Target, acyl carrier protein from Planctomycetota: MSEPLPDAEIEAKVVEAIADQLGIPKSDVTPTSEFNAICDSLDKAELMMEFEDLFEISITDDSATKLTTVSDAVRYIQRTMKES

Starting nanobody, numbered sequentially along the chain: QVQLVESGGGLVQTGGSLRLSCAASGRDFYDFIIGWFRQAPGKEREFVSSIDMSFGWTFYANSVKGRFTISRDNAKNTVYLQMNSLKAEDTAVYYCAANDGIFASYEKPSDFDYWGQGTQVTVSS

Structure prediction before any mutation:
């Protein structure tokens, strides 16, 4: 397995994907931003699939439900990439 | 085997400053959330501040924003809490805690699995 992405790169990719998908500035995507506040459930599901592709990980529906904030997603991705 | 040791507590006058330290040992805390909680007599343990050791995100209780600053030194596996403009209501035992969960919150005591013994901070006029 190649070396894991730097944490800053993981965060940057997550923030960019969210901002691009939702059409909002990156500055509006913060660690405390809640998915339910910035998008609907369809958008969230599409973001989870985008994260799976972008980081080559699997996100189960049960795990996706537990990702409430942007920081939850970034930490989950970091942890999941380290475990694979 | 994970151990957290607080230091830097003491007696200080209103308006004064203290710096607390939390030294972590037993394993690398790179991907941990480290937090400070406090408990005054007769009250529940409450959130003060936390920091994500890998991403560097910081969080503060509203009551301490602008007065307290949390920082980290990953090389020393240590977290600091700089407490300025101290008030009588800041008097408490301050606990360092650690959370290595995937879905951990930054503020909820029940999500933190490792706790230090606490250090007393007393603010007098």
């Amino acid at each position: 397995m190649s070396e894991p992405l730097p944490d800053a790169e993981i965060e940057a990719k997550v923030v960019e994907a969210i901002a691009d998908q939702l059409g909002i500035p990156k500055s509006d995507v913060t660690p405390t931003s809640e998915f339910n506040a910035i998008c609907d459930s369809l958008d969230k599901a599409e973001l989870m699939m985008e994260f799976e592709d972008l980081f080559e990980i699997s996100i189960t529906d049960d795990s996706a439900t537990k990702l409430t904030t942007v920081s939850d997603a970034v930490r989950y991705i970091q942890r999941t990439m380290k475990e694979s | 085997q994970v151990q957290l040791v607080e230091s830097g507590g003491g007696l200080v006058q209103t308006g004064g400053s203290l710096r607390l330290s939390c030294a972590a040992s037993g394993r690398d805390f790179y991907d941990f959330i480290i937090g400070w909680f406090r408990q005054a007599p007769g009250k529940e343990r409450e959130f003060v501040s936390s920091i994500d050791m890998s991403f560097g995100w910081t969080f503060y209780a509203n009551s301490v924003k602008g007065r307290f600053t949390i920082s980290r030194d990953n090389a020393k596996n240590t977290v600091y809490l700089q407490m300025n403009s101290l008030k009588a209501e800041d008097t408490a035992v301050y606990y360092c805690a650690a959370n290595d969960g995937i879905f951990a919150s930054y503020e909820k005591p029940s999500d933190f699995d490792y706790w230090g013994q606490g250090t007393q901070v007393t603010v007098s006029s």

All structures here were computed rather than measured, so every effect on binding is a prediction.

## Mutant 1

Swapping tyrosine 30 to methionine, phenylalanine 55 to leucine, aspartate 100 to glycine and glycine 101 to valine gave far looser predicted binding. In the parent sequence, Tyr30 (CDR1) hydrogen-bonded to target Asp7, Phe55 (CDR2) lay against target Asp7, Val74 and Gln78, and Asp100 and Gly101 (CDR3) made backbone hydrogen bonds to target Arg79 and Arg75, respectively. The mutant could not be placed reliably, and no single swap could be blamed.

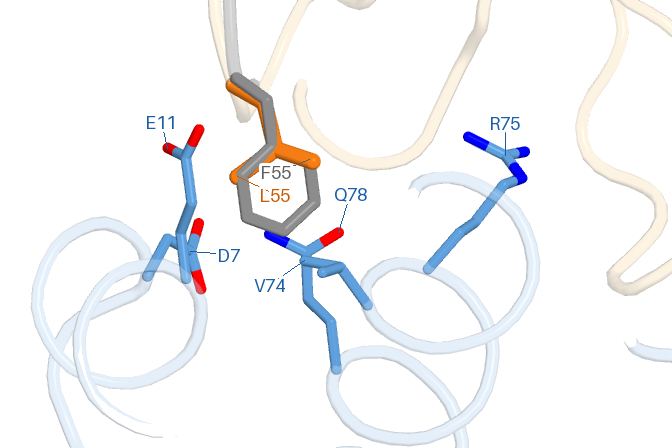
Phenylalanine 55 to leucine, with the old side chain gray, the new one orange, and target residues including Asp7, Val74 and Gln78 blue. Only one of the repeated predictions is pictured each time, with dashes for its possible hydrogen bonds; the description keeps to bonds found in a majority of the models.

## Mutant 2

The mutant with isoleucine 33 to threonine, glycine 56 to serine, tryptophan 57 to phenylalanine and proline 109 to glutamate was predicted to bind far less tightly than the parent sequence. Binder Ile33 had touched target Arg75, while Trp57 (CDR2) had covered target Glu11, Pro31, Ser71 and Val74 and hydrogen-bonded to Glu11. Phenylalanine cannot make that bond, but four swaps and an uncertain pose left the cause open.

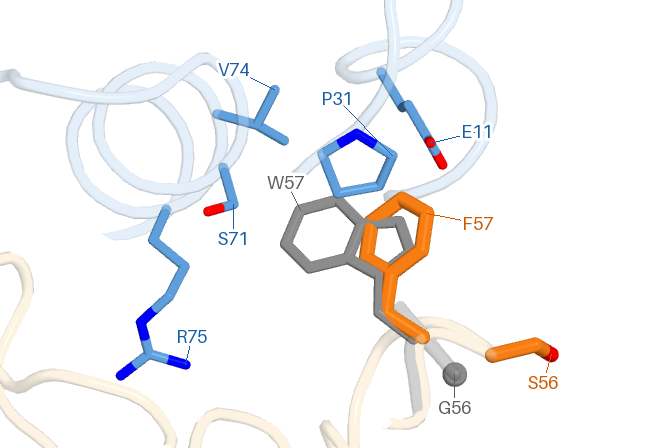
Tryptophan 57 to phenylalanine and glycine 56 to serine, overlaid on the earlier pose near target Glu11, Pro31 and Val74.

## Mutant 3

Methionine 53 to tryptophan with tryptophan 57 to phenylalanine greatly weakened predicted affinity. Binder Met53 had no stable target contact, and no dependable complex emerged. Losing Trp57 was again a plausible cause, though added bulk at 53 could also have disturbed CDR2.

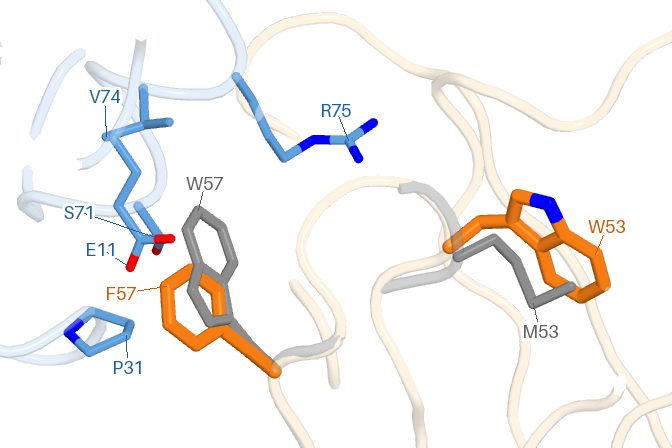
Tryptophan 57 to phenylalanine and methionine 53 to tryptophan, overlaid on the earlier pose near target Glu11, Ser71 and Arg75.

## Mutant 4

With serine 54 to histidine, computed affinity came out behind the parent sequence. The small CDR2 serine had hydrogen-bonded to target Gln78. An imidazole ring may have been too bulky here, though the pose was too uncertain to show it.

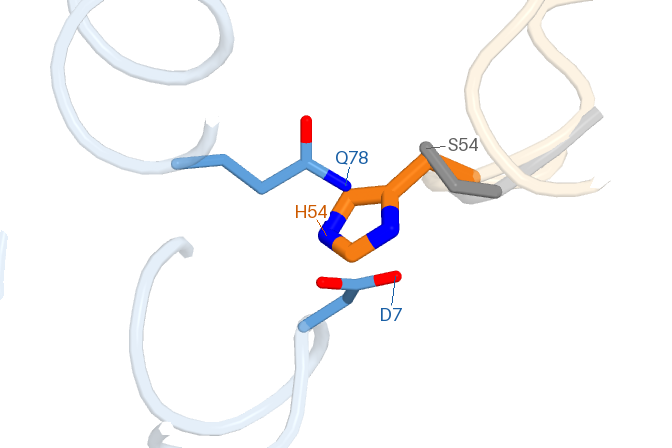
Serine 54 to histidine, overlaid on the earlier pose beside target Asp7 and Gln78.

## Mutant 5

The binder bearing glycine 101 to aspartate was predicted to stick better than the parent sequence. This CDR3 position kept its backbone hydrogen bond to target Arg75, although that arginine lost a backbone hydrogen bond with binder Asp31 and a salt bridge with binder Asp52. The contacts did not explain the gain; a negative charge near target Arg75 and Arg79 may have helped. Asp101 was carried forward.

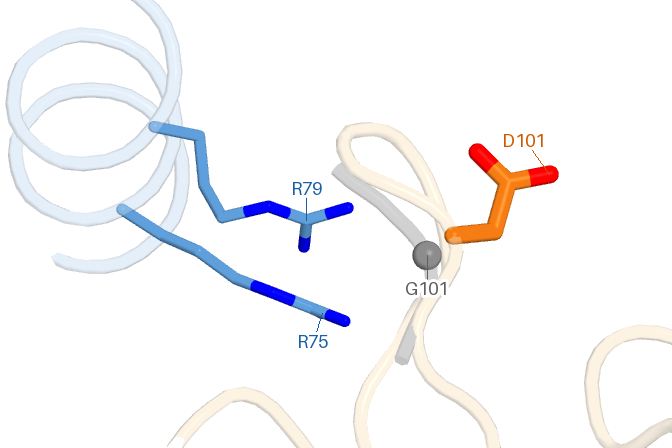
Glycine 101 to aspartate beside target Arg75 and Arg79.

## Mutant 6

Introducing isoleucine 102 to valine and serine 110 to glutamate left predicted binding about steady. The shorter valine kept isoleucine's packing against target Tyr76 and Arg79 and added packing and a backbone hydrogen bond to Arg75, without evident benefit. Binder position 110 made no lasting contact. Neither swap was kept.

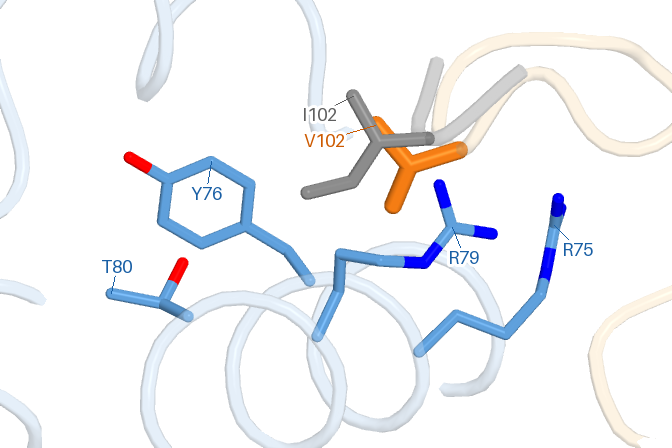
Isoleucine 102 to valine beside target Arg75, Tyr76 and Arg79.

## Mutant 7

The phenylalanine 59 to leucine mutant was predicted to bind far less tightly than the parent sequence. This CDR2 ring had rested on Thr32 in a target loop, and without it the binder had no reliable placement. Leucine is also hydrophobic, so the ring's flat shape or reach probably mattered.

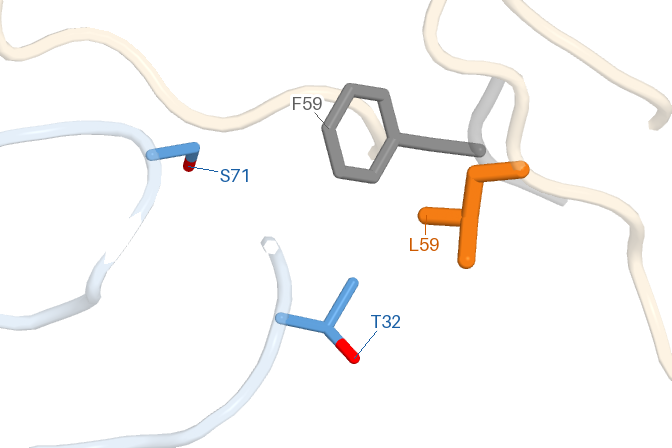
Phenylalanine 59 to leucine near target Thr32 and Ser71.

## Mutant 8

Isoleucine 102 to valine alone left predicted affinity essentially as it was. Binder Val102, Phe55 and Trp57 all gained packing against target Arg75, while binder Tyr106 shifted from target Ser71 to Thr32. The site apparently tolerated a smaller branched side chain, but the swap was not retained.

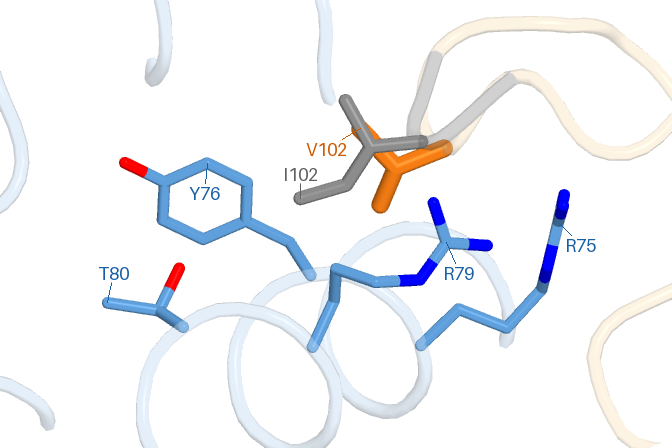
Isoleucine 102 to valine with target Arg75, Tyr76, Arg79 and Thr80.

## Mutant 9

With serine 110 to glutamate alone, computed affinity came out about even with the parent sequence. Neither side chain engaged the target steadily from this CDR3 position, which probably explained the tolerance. Serine stayed.

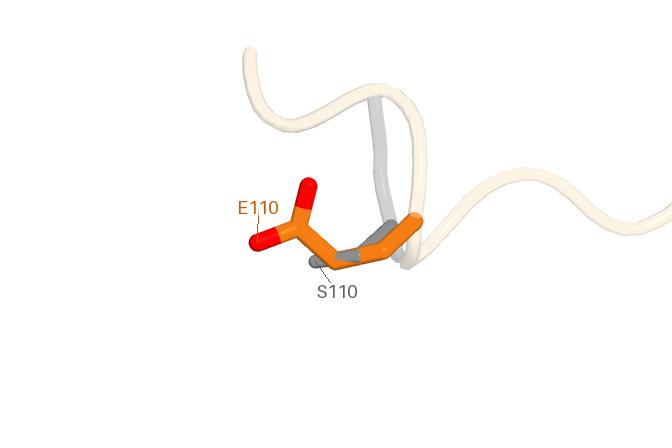
Serine 110 to glutamate, with no target residue close enough to draw.

## Mutant 10

The binder bearing asparagine 99 to threonine and isoleucine 102 to valine was predicted to stick better than the parent sequence. Thr99 gave up asparagine's hydrogen bond to target Arg75, while Val102 made a backbone hydrogen bond to that arginine and nestled against it, Tyr76 and Arg79. Valine alone had been neutral, so threonine appeared to make the difference, perhaps by letting CDR3 settle differently. Both swaps were carried forward.

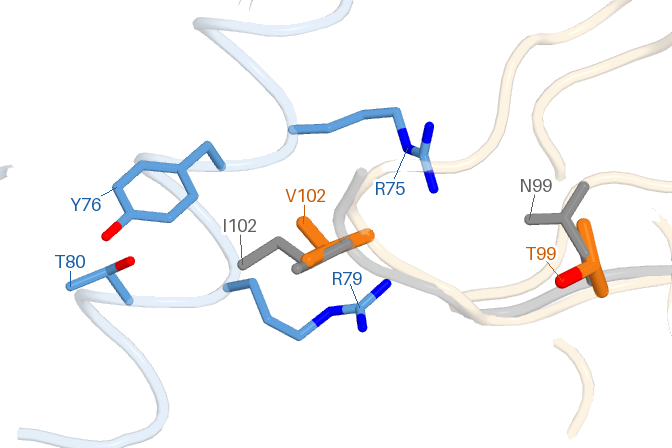
Isoleucine 102 to valine and asparagine 99 to threonine, with target Arg75, Tyr76 and Arg79.

## Mutant 11

Introducing tyrosine 30 to histidine, aspartate 52 to glutamine, serine 54 to asparagine and tryptophan 57 to leucine gave far looser predicted binding. Binder Asp52 and Ser54 had only grazed the target, whereas Tyr30 and Trp57 had hydrogen-bonded to target Asp7 and Glu11, respectively. Replacing those aromatics was the likelier cause, but no trustworthy pose was available to check.

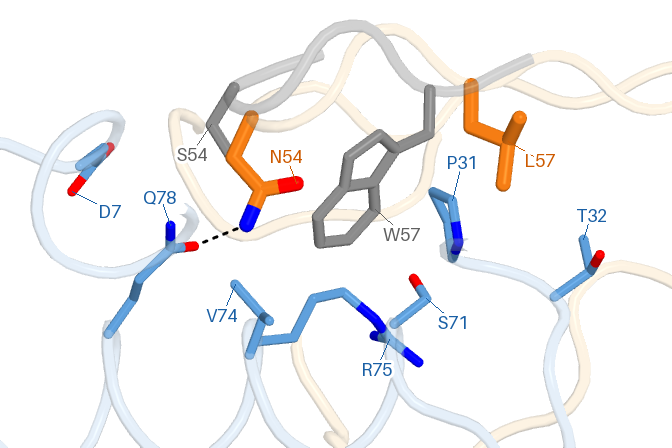
Tryptophan 57 to leucine and serine 54 to asparagine, with target Asp7, Pro31, Val74 and Gln78.

## Mutant 12

The mutant with phenylalanine 55 to lysine, aspartate 101 to glutamate, valine 102 to glutamine and alanine 104 to arginine was predicted to bind far less tightly than the parent sequence. Binder Phe55 and Val102 had supplied hydrophobic packing, and Ala104 a backbone hydrogen bond to target Arg75. Polar replacements and positive charges may have suited this arginine-bearing helix poorly, but the new contacts could not be resolved.

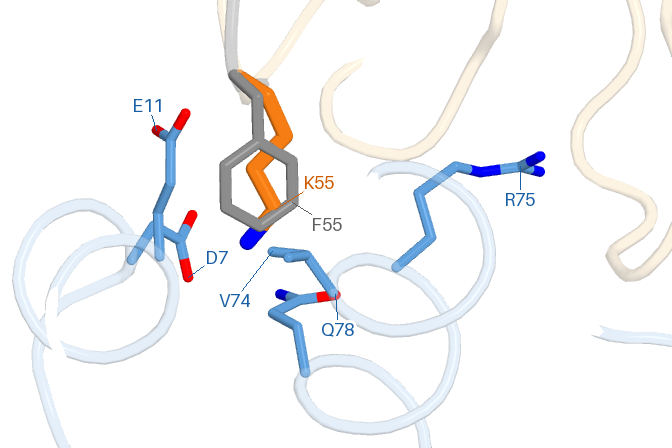
Phenylalanine 55 to lysine, overlaid on the earlier pose near target Asp7, Val74 and Gln78.

## Mutant 13

Valine 102 to tyrosine sharply weakened predicted affinity. Tyrosine kept the backbone hydrogen bond to target Arg75 and the contacts with Tyr76 and Arg79, and added a hydrogen bond to Glu83, but stopped packing against Arg75. A compact fit against the helix seemed worth more than the extra bond.

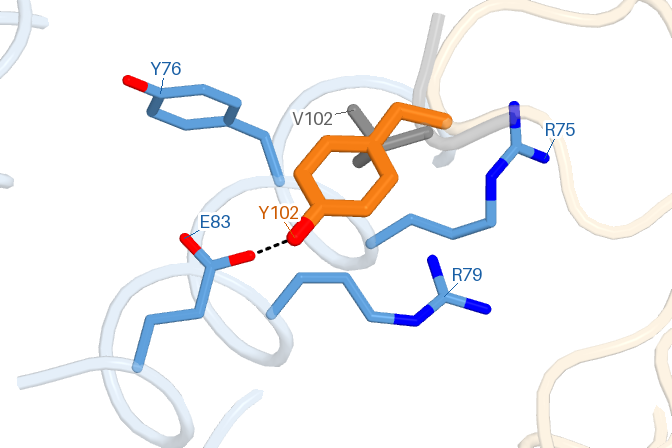
Valine 102 to tyrosine beside target Arg75, Tyr76, Arg79 and Glu83.

## Mutant 14

With serine 110 to glutamate on the updated parent sequence, computed affinity again came out roughly even. The position still formed no stable target contact, and the swap was not kept.

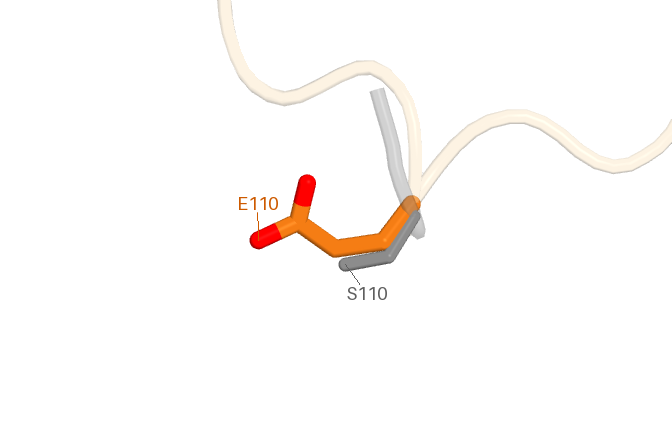
Serine 110 to glutamate, with no target residue within drawing range.

## Mutant 15

The binder bearing tryptophan 57 to phenylalanine, threonine 99 to asparagine, valine 102 to phenylalanine and alanine 104 to proline was predicted to stick far worse than the parent sequence. Phe57 preserved the packing but lost the hydrogen bond to target Glu11. Binder positions 102 and 104 both lost backbone hydrogen bonds to target Arg75, and Phe102 no longer lay against it, though binder Asp101 gained a backbone hydrogen bond to target Arg79. Any of these losses, or reverting position 99, could have contributed.

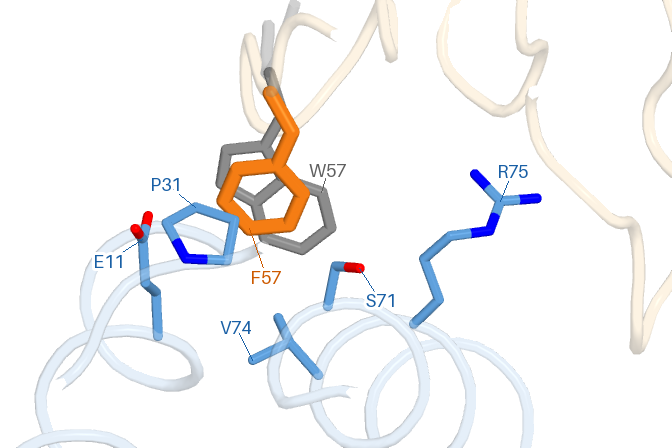
Tryptophan 57 to phenylalanine beside target Glu11, Pro31, Ser71 and Val74.

## Mutant 16

Introducing phenylalanine 29 to isoleucine, serine 54 to threonine, threonine 58 to alanine and serine 110 to glutamate gave tighter predicted binding. Thr54 packed against target Asp7, which serine had only brushed; the other swapped positions made no steady contact. Binder Phe55 gained contact with target Glu11, and binder Tyr106 left target Ser71. Threonine's extra methyl may have improved the fit, but its effect was not isolated. All four swaps were carried forward.

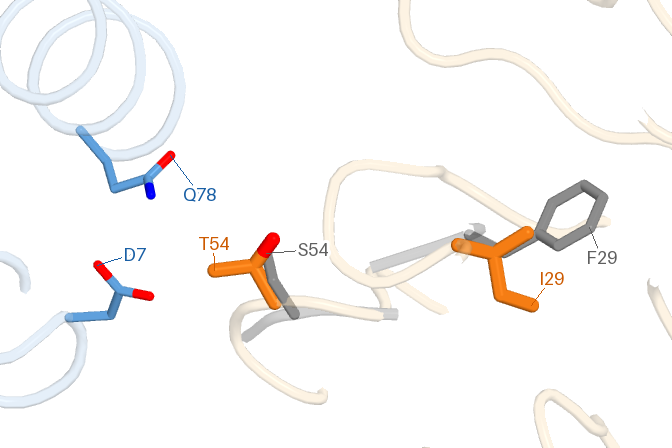
Serine 54 to threonine and phenylalanine 29 to isoleucine, with target Asp7 and Gln78.

## Mutant 17

The aspartate 31 to tyrosine mutant was predicted to bind less tightly than the parent sequence. This CDR1 position kept its backbone hydrogen bond to target Arg79 but traded a salt bridge with Lys82 for packing against Gln78 and Lys82. The charge pair was probably the more valuable interaction.

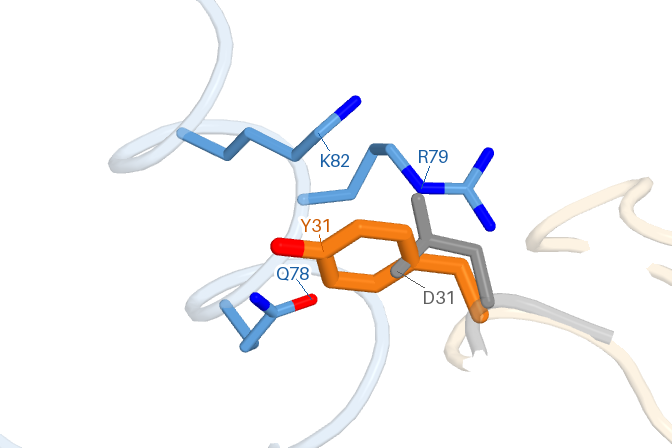
Aspartate 31 to tyrosine beside target Gln78, Arg79 and Lys82.

## Overall best design

Mutant 16 was the best design, with a confidently modelled interface and far better predicted binding than the starting nanobody. It carried Ile29, Thr54, Ala58, Thr99, Asp101, Val102 and Glu110.

Its sequence: QVQLVESGGGLVQTGGSLRLSCAASGRDIYDFIIGWFRQAPGKEREFVSSIDMTFGWAFYANSVKGRFTISRDNAKNTVYLQMNSLKAEDTAVYYCAATDDVFASYEKPEDFDYWGQGTQVTVSS

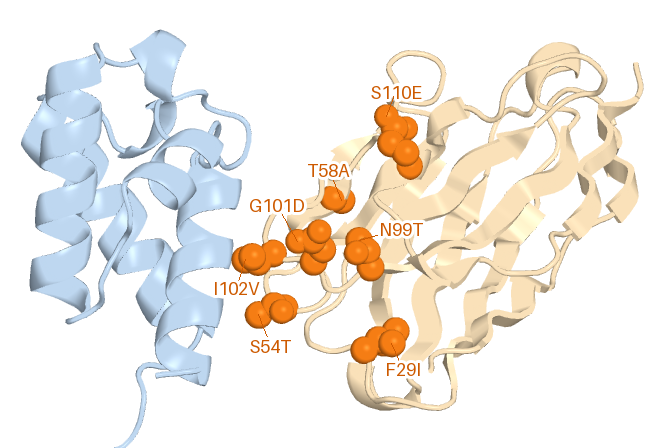
The whole final complex, with the target pale blue, the binder pale orange and the side chains that differ from the start as orange spheres.

## What the target wanted

The predictions favored aromatics in CDR2: Phe55 against target Asp7, Glu11, Val74 and Gln78, Trp57 packing broadly and bonding to target Glu11, and Phe59 on target Thr32. Of these, only Phe59 was tested alone. In CDR1 they favored an acidic residue at 31 facing target Lys82, with Tyr30 retained against target Asp7.

In CDR3 they favored Thr99, Asp101 and a compact, branched hydrophobic residue at 102. The best model held target Arg75 through hydrogen bonds from binder Val102, Ala104 and Tyr106, while binder Phe103, never varied, covered target Ser63, Lys66, Leu67 and Tyr76.

A small hydroxyl side chain suited binder position 54, and position 110 accepted serine or glutamate. The predictions argued against histidine at 54, leucine at 59, tyrosine at 31 and a large ring at 102, and every combination that replaced Trp57 fared far worse.